Side-chain replacements in a nanobody against a DUF2007 domain-containing protein

Target, a DUF2007 domain-containing protein from Bacteroidota: MESHYKKIYSGNFIIIQLLSARLEEAGINPIVKDESHLGLSAVGVSDYQGEIDLYVNENEMDKAGQVIEDTLSRMKSENKD

Starting nanobody, numbered sequentially along the chain: QVQLVESGGGLVQAGGSLRLSCAASGLGSSFLLRAWFRRAPGKEREFVAAIGRYLGITYYADSVKGRFTISRDHAKNTVSLQMNSLRPEDTAVYYCAATDYWSENGRLTPENFNYWGQGTRVTVSA

Here is the predicted structure of the unmutated complex.
Amino acid sequence: MESHYKKIYSGNFIIIQLLSARLEEAGINPIVKDESHLGLSAVGVSDYQGEIDLYVNENEMDKAGQVIEDTLSRMKSENKD
Amino acid sequence: QVQLVESGGGLVQAGGSLRLSCAASGLGSSFLLRAWFRRAPGKEREFVAAIGRYLGITYYADSVKGRFTISRDHAKNTVSLQMNSLRPEDTAVYYCAATDYWSENGRLTPENFNYWGQGTRVTVSA
């Protein structure tokens, strides 16, 4: 949890898995942090559907940002530019 | 430190146009998204438009699609919002915002943005 990594995406598990795969194809080793445990220990409920955060090394930000923006744009529409 | 400064607000008649600009100054931060939000009287801030840093991909609220265009000038580190066919319901304080990460779960909400400008007022009269 040290300062060399920076959050680049937050969302659902399915999108996180896709982004992680695309980053790994580009030679980037992301870290996935599941925030589902936050705040739920007080009520004794486990929430599998919580938001999940994706981190990359600060020195990989430019390439990772391009990969993520490209990946997310393909999911919206090919007519958007 | 990062500063976002809006400009271009004012009074305009319905059907008119306005162009807002947002300059980023201070440390050259690597924002992943630049966005416009607005707050109408008596309402919460709502998303208007956003643009991605690397590929320039744009996002719009349904209420402004086809009327507003967000754009970025890399050389001046500015983001602009061209507002055409303005309506009285577009009256609001418009805020420039930026964030260091993407959120795609329909979370273009104020809580997902780290940096905010002071706002510029747009008034659209009949």

Nothing here is measured: both the structures and the effects on binding are computed predictions.

1. The first mutant combines Y101W and E104I in CDR3, and is expected to bind about as well as the starting design, which remains the baseline. Tyr101 lies along the target's strand from Lys7 to Ser10, whereas tryptophan reaches only Ile8 and Ser10. Ile104 gives up the contact that Glu104 has with target Tyr9, and the binder's Trp102 loses its backbone hydrogen bond to Ser10. The contacts don't explain why these losses cost so little.

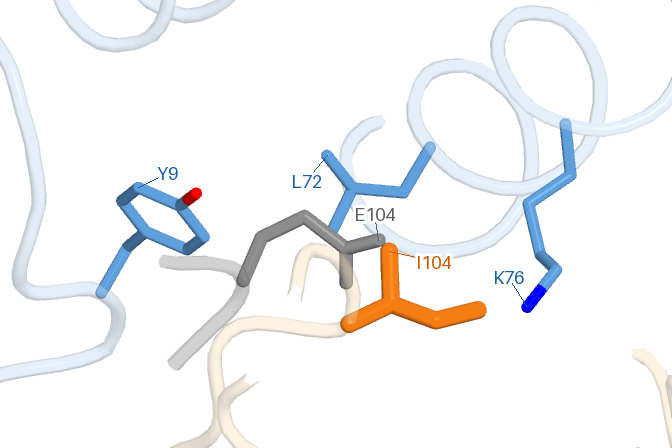
E104I beside target Tyr9, Leu72 and Lys76, with the old side chain in gray, the new one in orange and the target's residues in blue. Dashes in these pictures mark polar contacts in a single prediction; the description keeps to bonds found in a majority of the models.

2. Y54P in CDR2, together with Y101F in CDR3, is expected to give a much weaker binder. In the baseline, Tyr54 rests against Asp62, Gly65 and Gln66 of the target helix, and its backbone hydrogen-bonds to Glu69. Proline has neither an aromatic ring nor a backbone NH to donate, so it is the likelier culprit. The mutant cannot be placed reliably on the target, however, and Y101F may contribute.

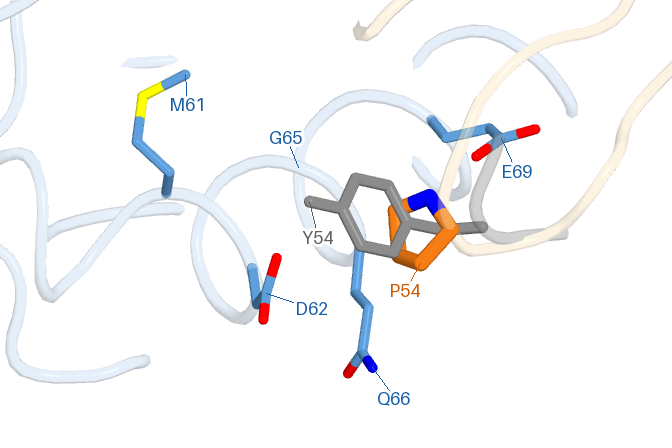
Y54P with target Met61, Asp62, Gly65, Gln66 and Glu69.

3. With Y54L alone, the nanobody is expected to be a weaker binder. Leucine can still donate a backbone hydrogen bond, yet no dependable binding arrangement emerges. That points to the side chain: a flat ring probably covers the helix around target Gly65 better than a branched aliphatic group does.

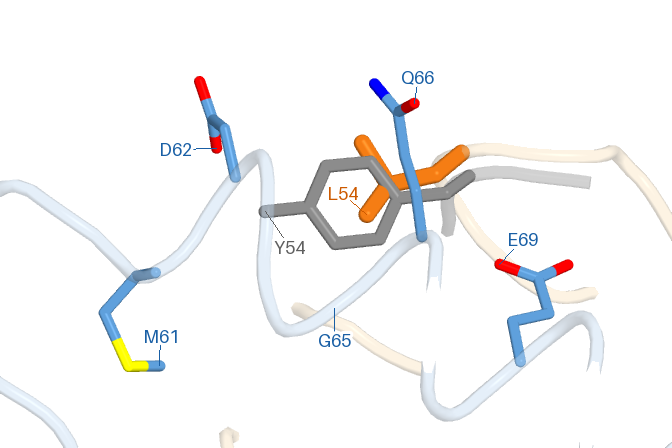
Y54L next to Asp62, Gly65, Gln66 and Glu69 of the target.

4. D100T, in CDR3, leaves the expected binding essentially unchanged and is not kept. Asp100 only grazes the target's Lys6 and Lys7, and threonine grazes Lys7 alone. An acid near two lysines might look important, but this one seems too peripheral for its charge to matter much.

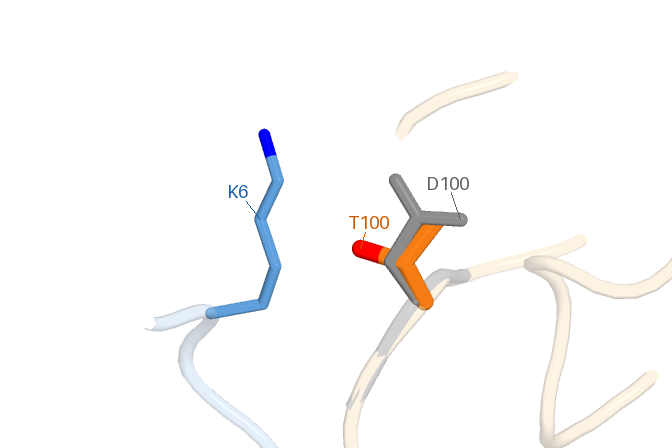
D100T and the target's Lys6.

5. The CDR3 mutant E104D is expected to be a stronger binder and becomes the baseline. Glu104 leans on target Tyr9, while aspartate, with the same charge and one methylene less, only brushes Tyr9 and Ser10. These lighter contacts don't account for the gain, though a shorter, less flexible acid may be easier for the loop to accommodate.

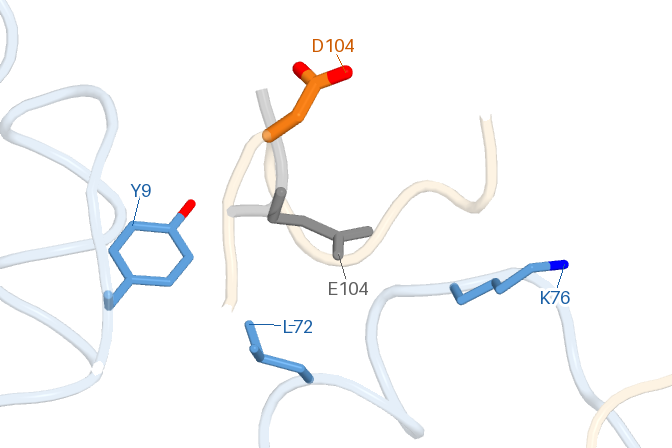
E104D shown with target Tyr9, Leu72 and Lys76.

6. Pairing G56R in CDR2 with W102I in CDR3 gives what is expected to be a far weaker binder, with no trustworthy model of the complex. Trp102 pairs its backbone with target Ile8 and Ser10, and also contacts Tyr9 and the helix residues Ile68, Glu69 and Leu72. Isoleucine may be too small to bridge strand and helix. Arginine could also disturb the turn where Gly56 hydrogen-bonds to target Glu69, and the two effects can't be separated.

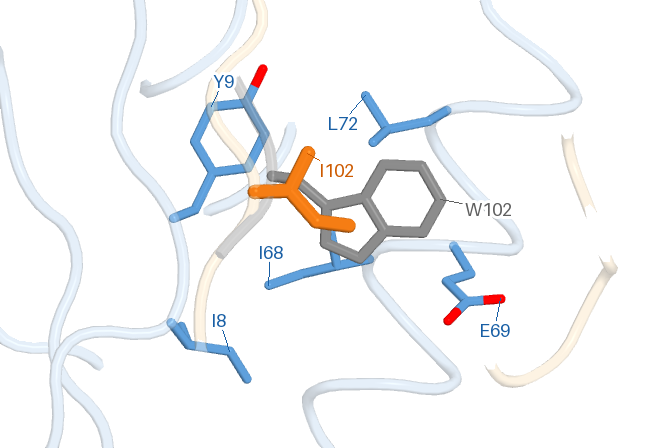
W102I among target Ile8, Tyr9, Ile68, Glu69 and Leu72.

7. I57F, in CDR2, is expected to weaken binding. Ile57 sits against both Glu69 and Ser73 on the target helix. Phenylalanine keeps the backbone hydrogen bond to Glu69 but packs only against Ser73, which suggests that the ring follows this surface less closely despite its greater size.

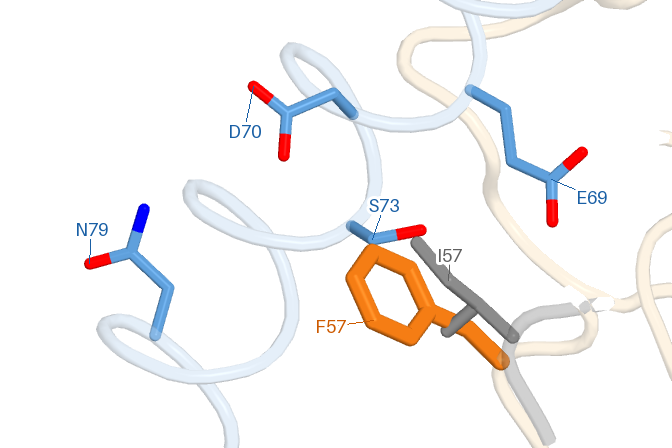
I57F near the target's Glu69, Asp70, Ser73 and Asn79.

8. For L55I, also in CDR2, no real change in binding is expected, and the baseline keeps leucine. Both residues hydrogen-bond to target Glu69 through the backbone and lie against it, but isoleucine trades Gln66 and Asp70 for Ser73. The nanobody shifts, adding contacts from its Arg53, Tyr54 and Ile57 while losing those of Tyr59 with target Lys76 and Asn105 with target Tyr9. The gains and losses plausibly cancel.

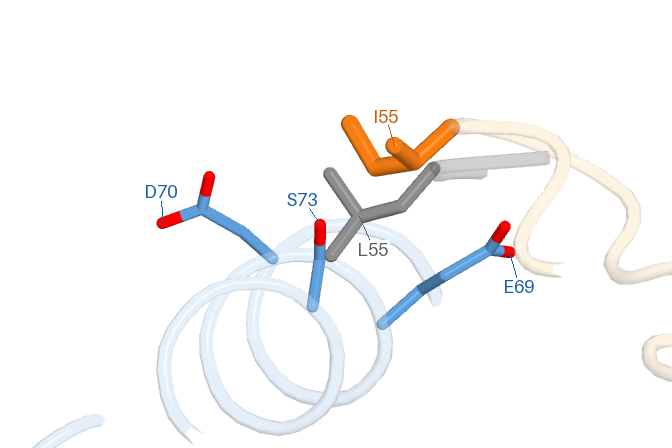
L55I with target Glu69, Asp70 and Ser73, the old binder overlaid on the new pose.

9. The CDR2 pair I57W and T58D is expected to bind on a par with the baseline, so neither is retained. Trp57 stays on target Glu69 and reaches Leu72 in place of Ser73. Thr58 has no lasting contact, whereas Asp58 forms a salt bridge and a backbone hydrogen bond with target Lys76. As the nanobody repositions, it gains hydrogen bonds elsewhere but loses contacts from Leu55, Tyr59 and Asn105, which may offset the new charge pair.

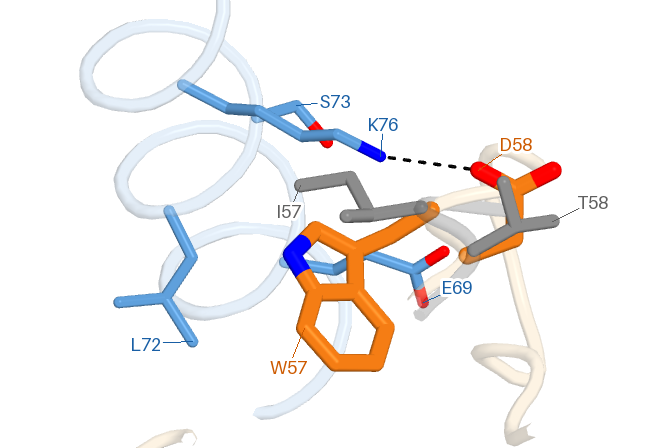
I57W and T58D with target Glu69, Leu72, Ser73 and Lys76, the old binder superimposed on the new pose.

10. A weaker binder is expected from L55N in CDR2 plus S103I in CDR3. In a shifted pose, Asn55 hydrogen-bonds to target Glu69, Asp70 and Ser73, but lacks leucine's packing against Gln66 and Asp70. Ile103, like the serine before it, hardly meets the target, and the binder's Asn105 loses its bond to Tyr9. New hydrogen bonds must displace bonds to water, so they may not repay the lost packing, though either replacement could be responsible.

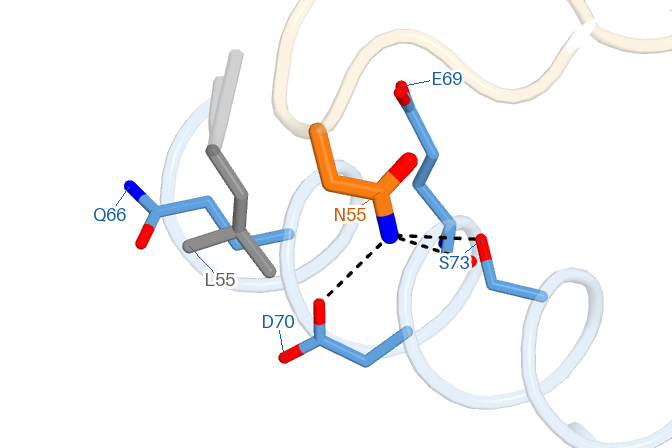
L55N alongside target Gln66, Glu69, Asp70 and Ser73.

11. The mutant carrying L32Y in CDR1 and Y59A in CDR2 is expected to be a much weaker binder. In the baseline, Leu32 touches target Ile8 and Tyr59 rests on Lys76. Tyrosine might crowd the first site, and alanine is probably too short for the second. With the mutant's placement uncertain, both explanations remain guesses.

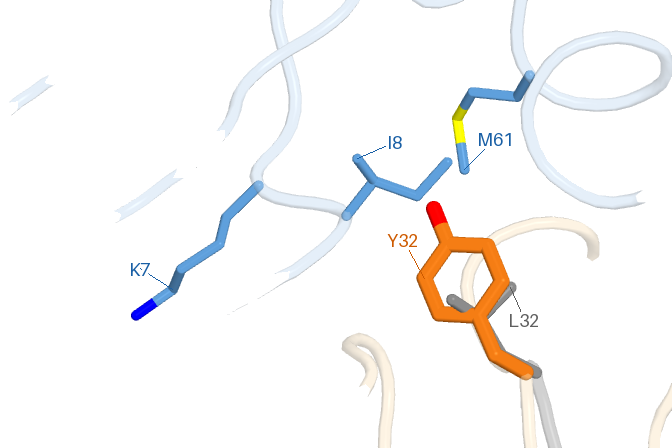
L32Y and target residues Lys7, Ile8 and Met61.

12. Y54V with D100T is expected to weaken binding sharply, and no convincing complex is predicted. Since D100T makes little difference alone in mutant 4, suspicion falls on valine. It is small and beta-branched, and unlikely to cover the stretch of target Met61, Asp62, Gly65 and Gln66 that Tyr54 occupies in this baseline.

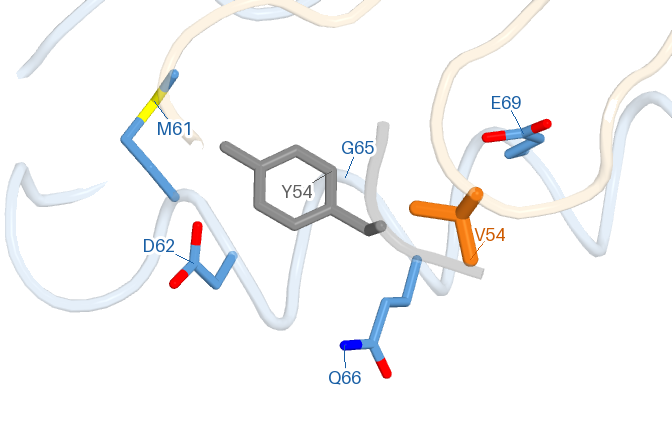
Y54V with the target's Met61, Asp62, Gly65, Gln66 and Glu69.

13. With Y54F and W102Y together, the nanobody is expected to be a much stronger binder, and both enter the baseline. Phe54 keeps a ring over target Asp62, Gly65 and Gln66, and packs against Glu69 instead of Met61. Tyr102 preserves the backbone pairing with the strand, exchanges Leu72 for packing against Ile8 and Gly65, and adds a hydrogen bond to Glu69. The pose adjusts so that the binder's Ile57 takes over Leu72, Arg53 bonds to Glu69 in place of Ile57, and Thr58 replaces Tyr59 at Lys76. A ring whose hydroxyl can reach Glu69 is an appealing explanation, but neither replacement is tested alone.

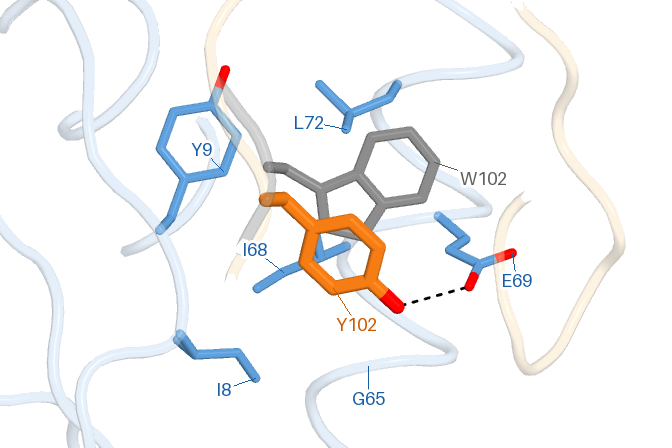
W102Y amid target Ile8, Tyr9, Gly65, Ile68, Glu69 and Leu72.

14. G52D and F54S, both in CDR2, are expected to make a far weaker binder, and its position on the target is unresolved. Serine removes the ring that covers the helix. Gly52 just skims target Glu69, so aspartate would probably bring bulk and negative charge close to the acid that this loop's backbone holds.

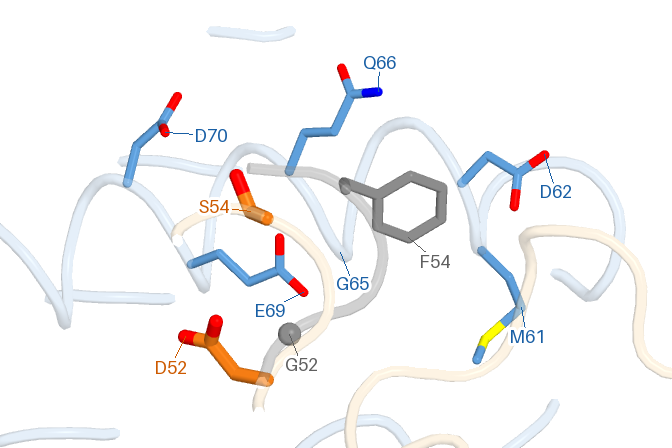
G52D and F54S with target Asp62, Gly65, Gln66, Glu69 and Asp70.

15. Combining G28T in CDR1 with S103V in CDR3 is expected to give a stronger binder, and both are carried forward. Position 28 has no persistent target contact before or after, and Val103 touches target Tyr9 and Ser10 as lightly as serine does. The new contact is next door, a backbone-to-backbone hydrogen bond from Asp104 to target Ser10. Valine favors extended backbones and may help CDR3 pair with the strand, although Thr28 could contribute indirectly.

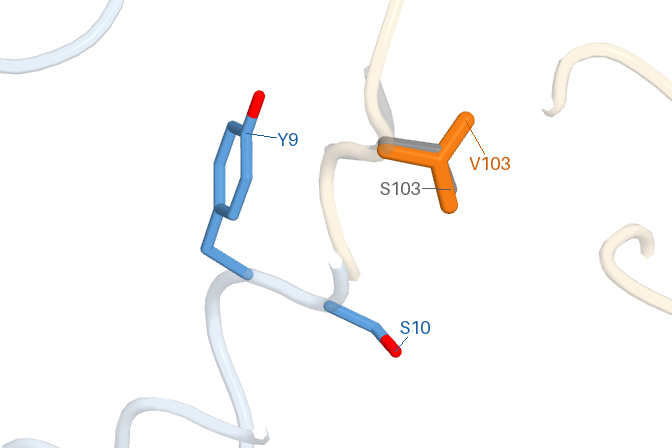
S103V beside target Tyr9 and Ser10.

16. The CDR3 mutant with V103H and D104F is expected to be a much weaker binder. His103 gains packing against target Ser10 and Glu51, and a hydrogen bond to the latter. In this baseline, though, Asp104 hydrogen-bonds to target Tyr9 and the backbones of Ser10 and Asn12, and lies against Gly11. Phenylalanine keeps only Tyr9 among those partners and turns toward Leu72 and Met75. Losing the polar network probably outweighs the added hydrophobic contact, but histidine may share the blame.

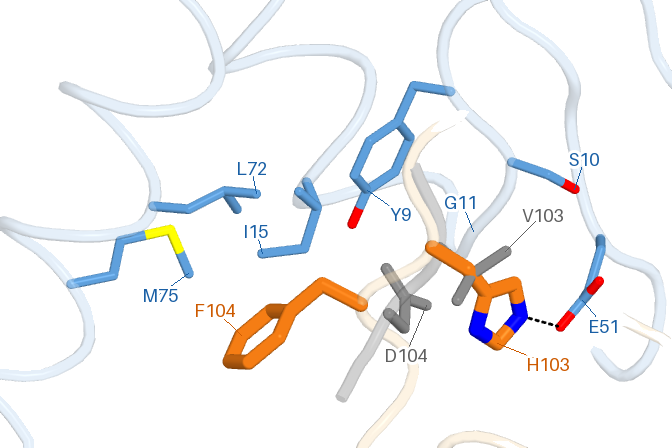
V103H and D104F with target Tyr9, Ser10, Gly11, Glu51, Leu72 and Met75.

17. F54S with G56Y is expected to bind more weakly than the baseline. Both positions keep their backbone hydrogen bonds to target Glu69, but Ser54 packs only against Gln66, giving up the ring's coverage of Asp62, Gly65 and Glu69. Tyr56 adds no packing in return. The missing ring at 54 is again the likely cause.

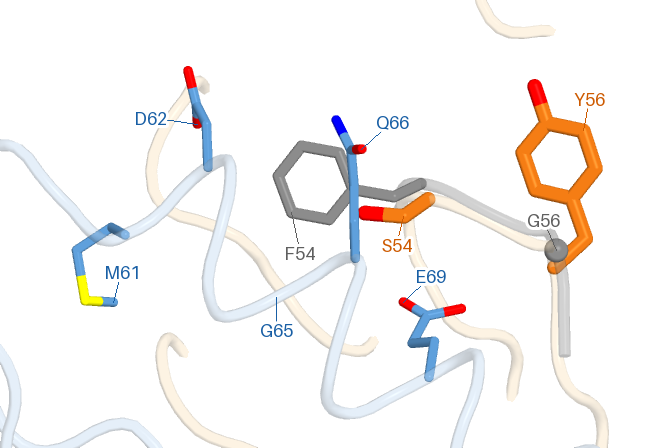
F54S and G56Y near target Asp62, Gly65, Gln66 and Glu69.

18. G56E plus Y101I is expected to be neither a stronger nor a weaker binder, and the baseline stands. Glu56 makes the same backbone hydrogen bond to target Glu69 as glycine, so its charge presumably points away. Ile101 retains tyrosine's contacts with target Lys7 and Ile8 and loses Ser10, suggesting that this position can manage without a ring.

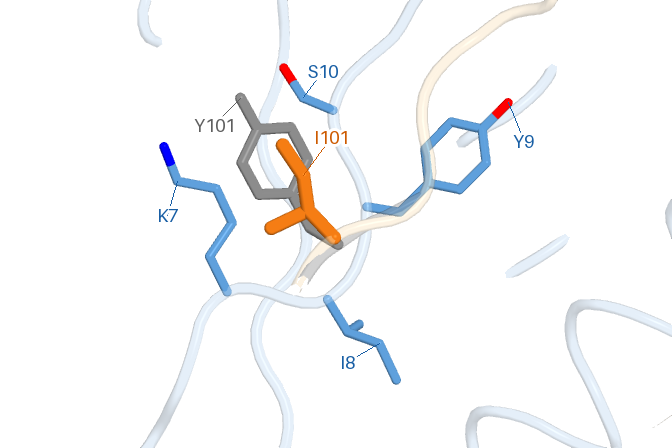
Y101I along target Lys7, Ile8, Tyr9 and Ser10.

The best design overall is mutant 15, which carries G28T, Y54F, W102Y, S103V and E104D. It has a confidently predicted interface and is expected to be a much stronger binder than the starting nanobody.

Its sequence: QVQLVESGGGLVQAGGSLRLSCAASGLTSSFLLRAWFRRAPGKEREFVAAIGRFLGITYYADSVKGRFTISRDHAKNTVSLQMNSLRPEDTAVYYCAATDYYVDNGRLTPENFNYWGQGTRVTVSA

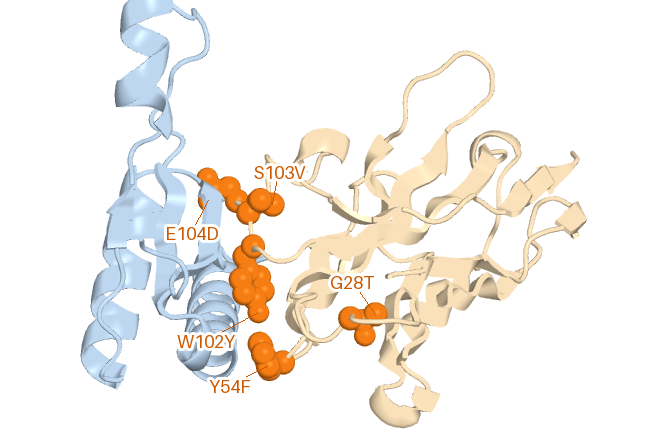
The whole final complex, with the target in pale blue, the binder in pale orange and the side chains that differ from the start as orange spheres.

The predictions favor a binder that holds the target's helix and strand together. On the helix, the backbone of binder residues 53 to 56 hydrogen-bonds to target Glu69, while an aromatic ring at 54 covers the surface around Gly65. Aliphatic side chains suit binder positions 55 and 57. On the strand, CDR3 pairs its backbone with target Ile8 and Ser10. The favored combination there is tyrosine at 102, reaching across to Glu69, valine at 103, and a short acid at 104 that bonds to the target around Tyr9 and Asn12. Binder positions 56, 100 and 101 appear to allow some variation.

The clearest thing to avoid is losing the ring at 54, since every such mutant is predicted to bind more weakly. Phenylalanine at 57 is also disfavored. Paired replacements argue, less certainly, against an acid at 52, asparagine at 55, isoleucine at 102, a bulky ring at 104, and enlarging Leu32 while trimming Tyr59. Extra contacts alone are a poor guide, as a new salt bridge or hydrogen bond can come with no predicted gain when existing contacts are lost.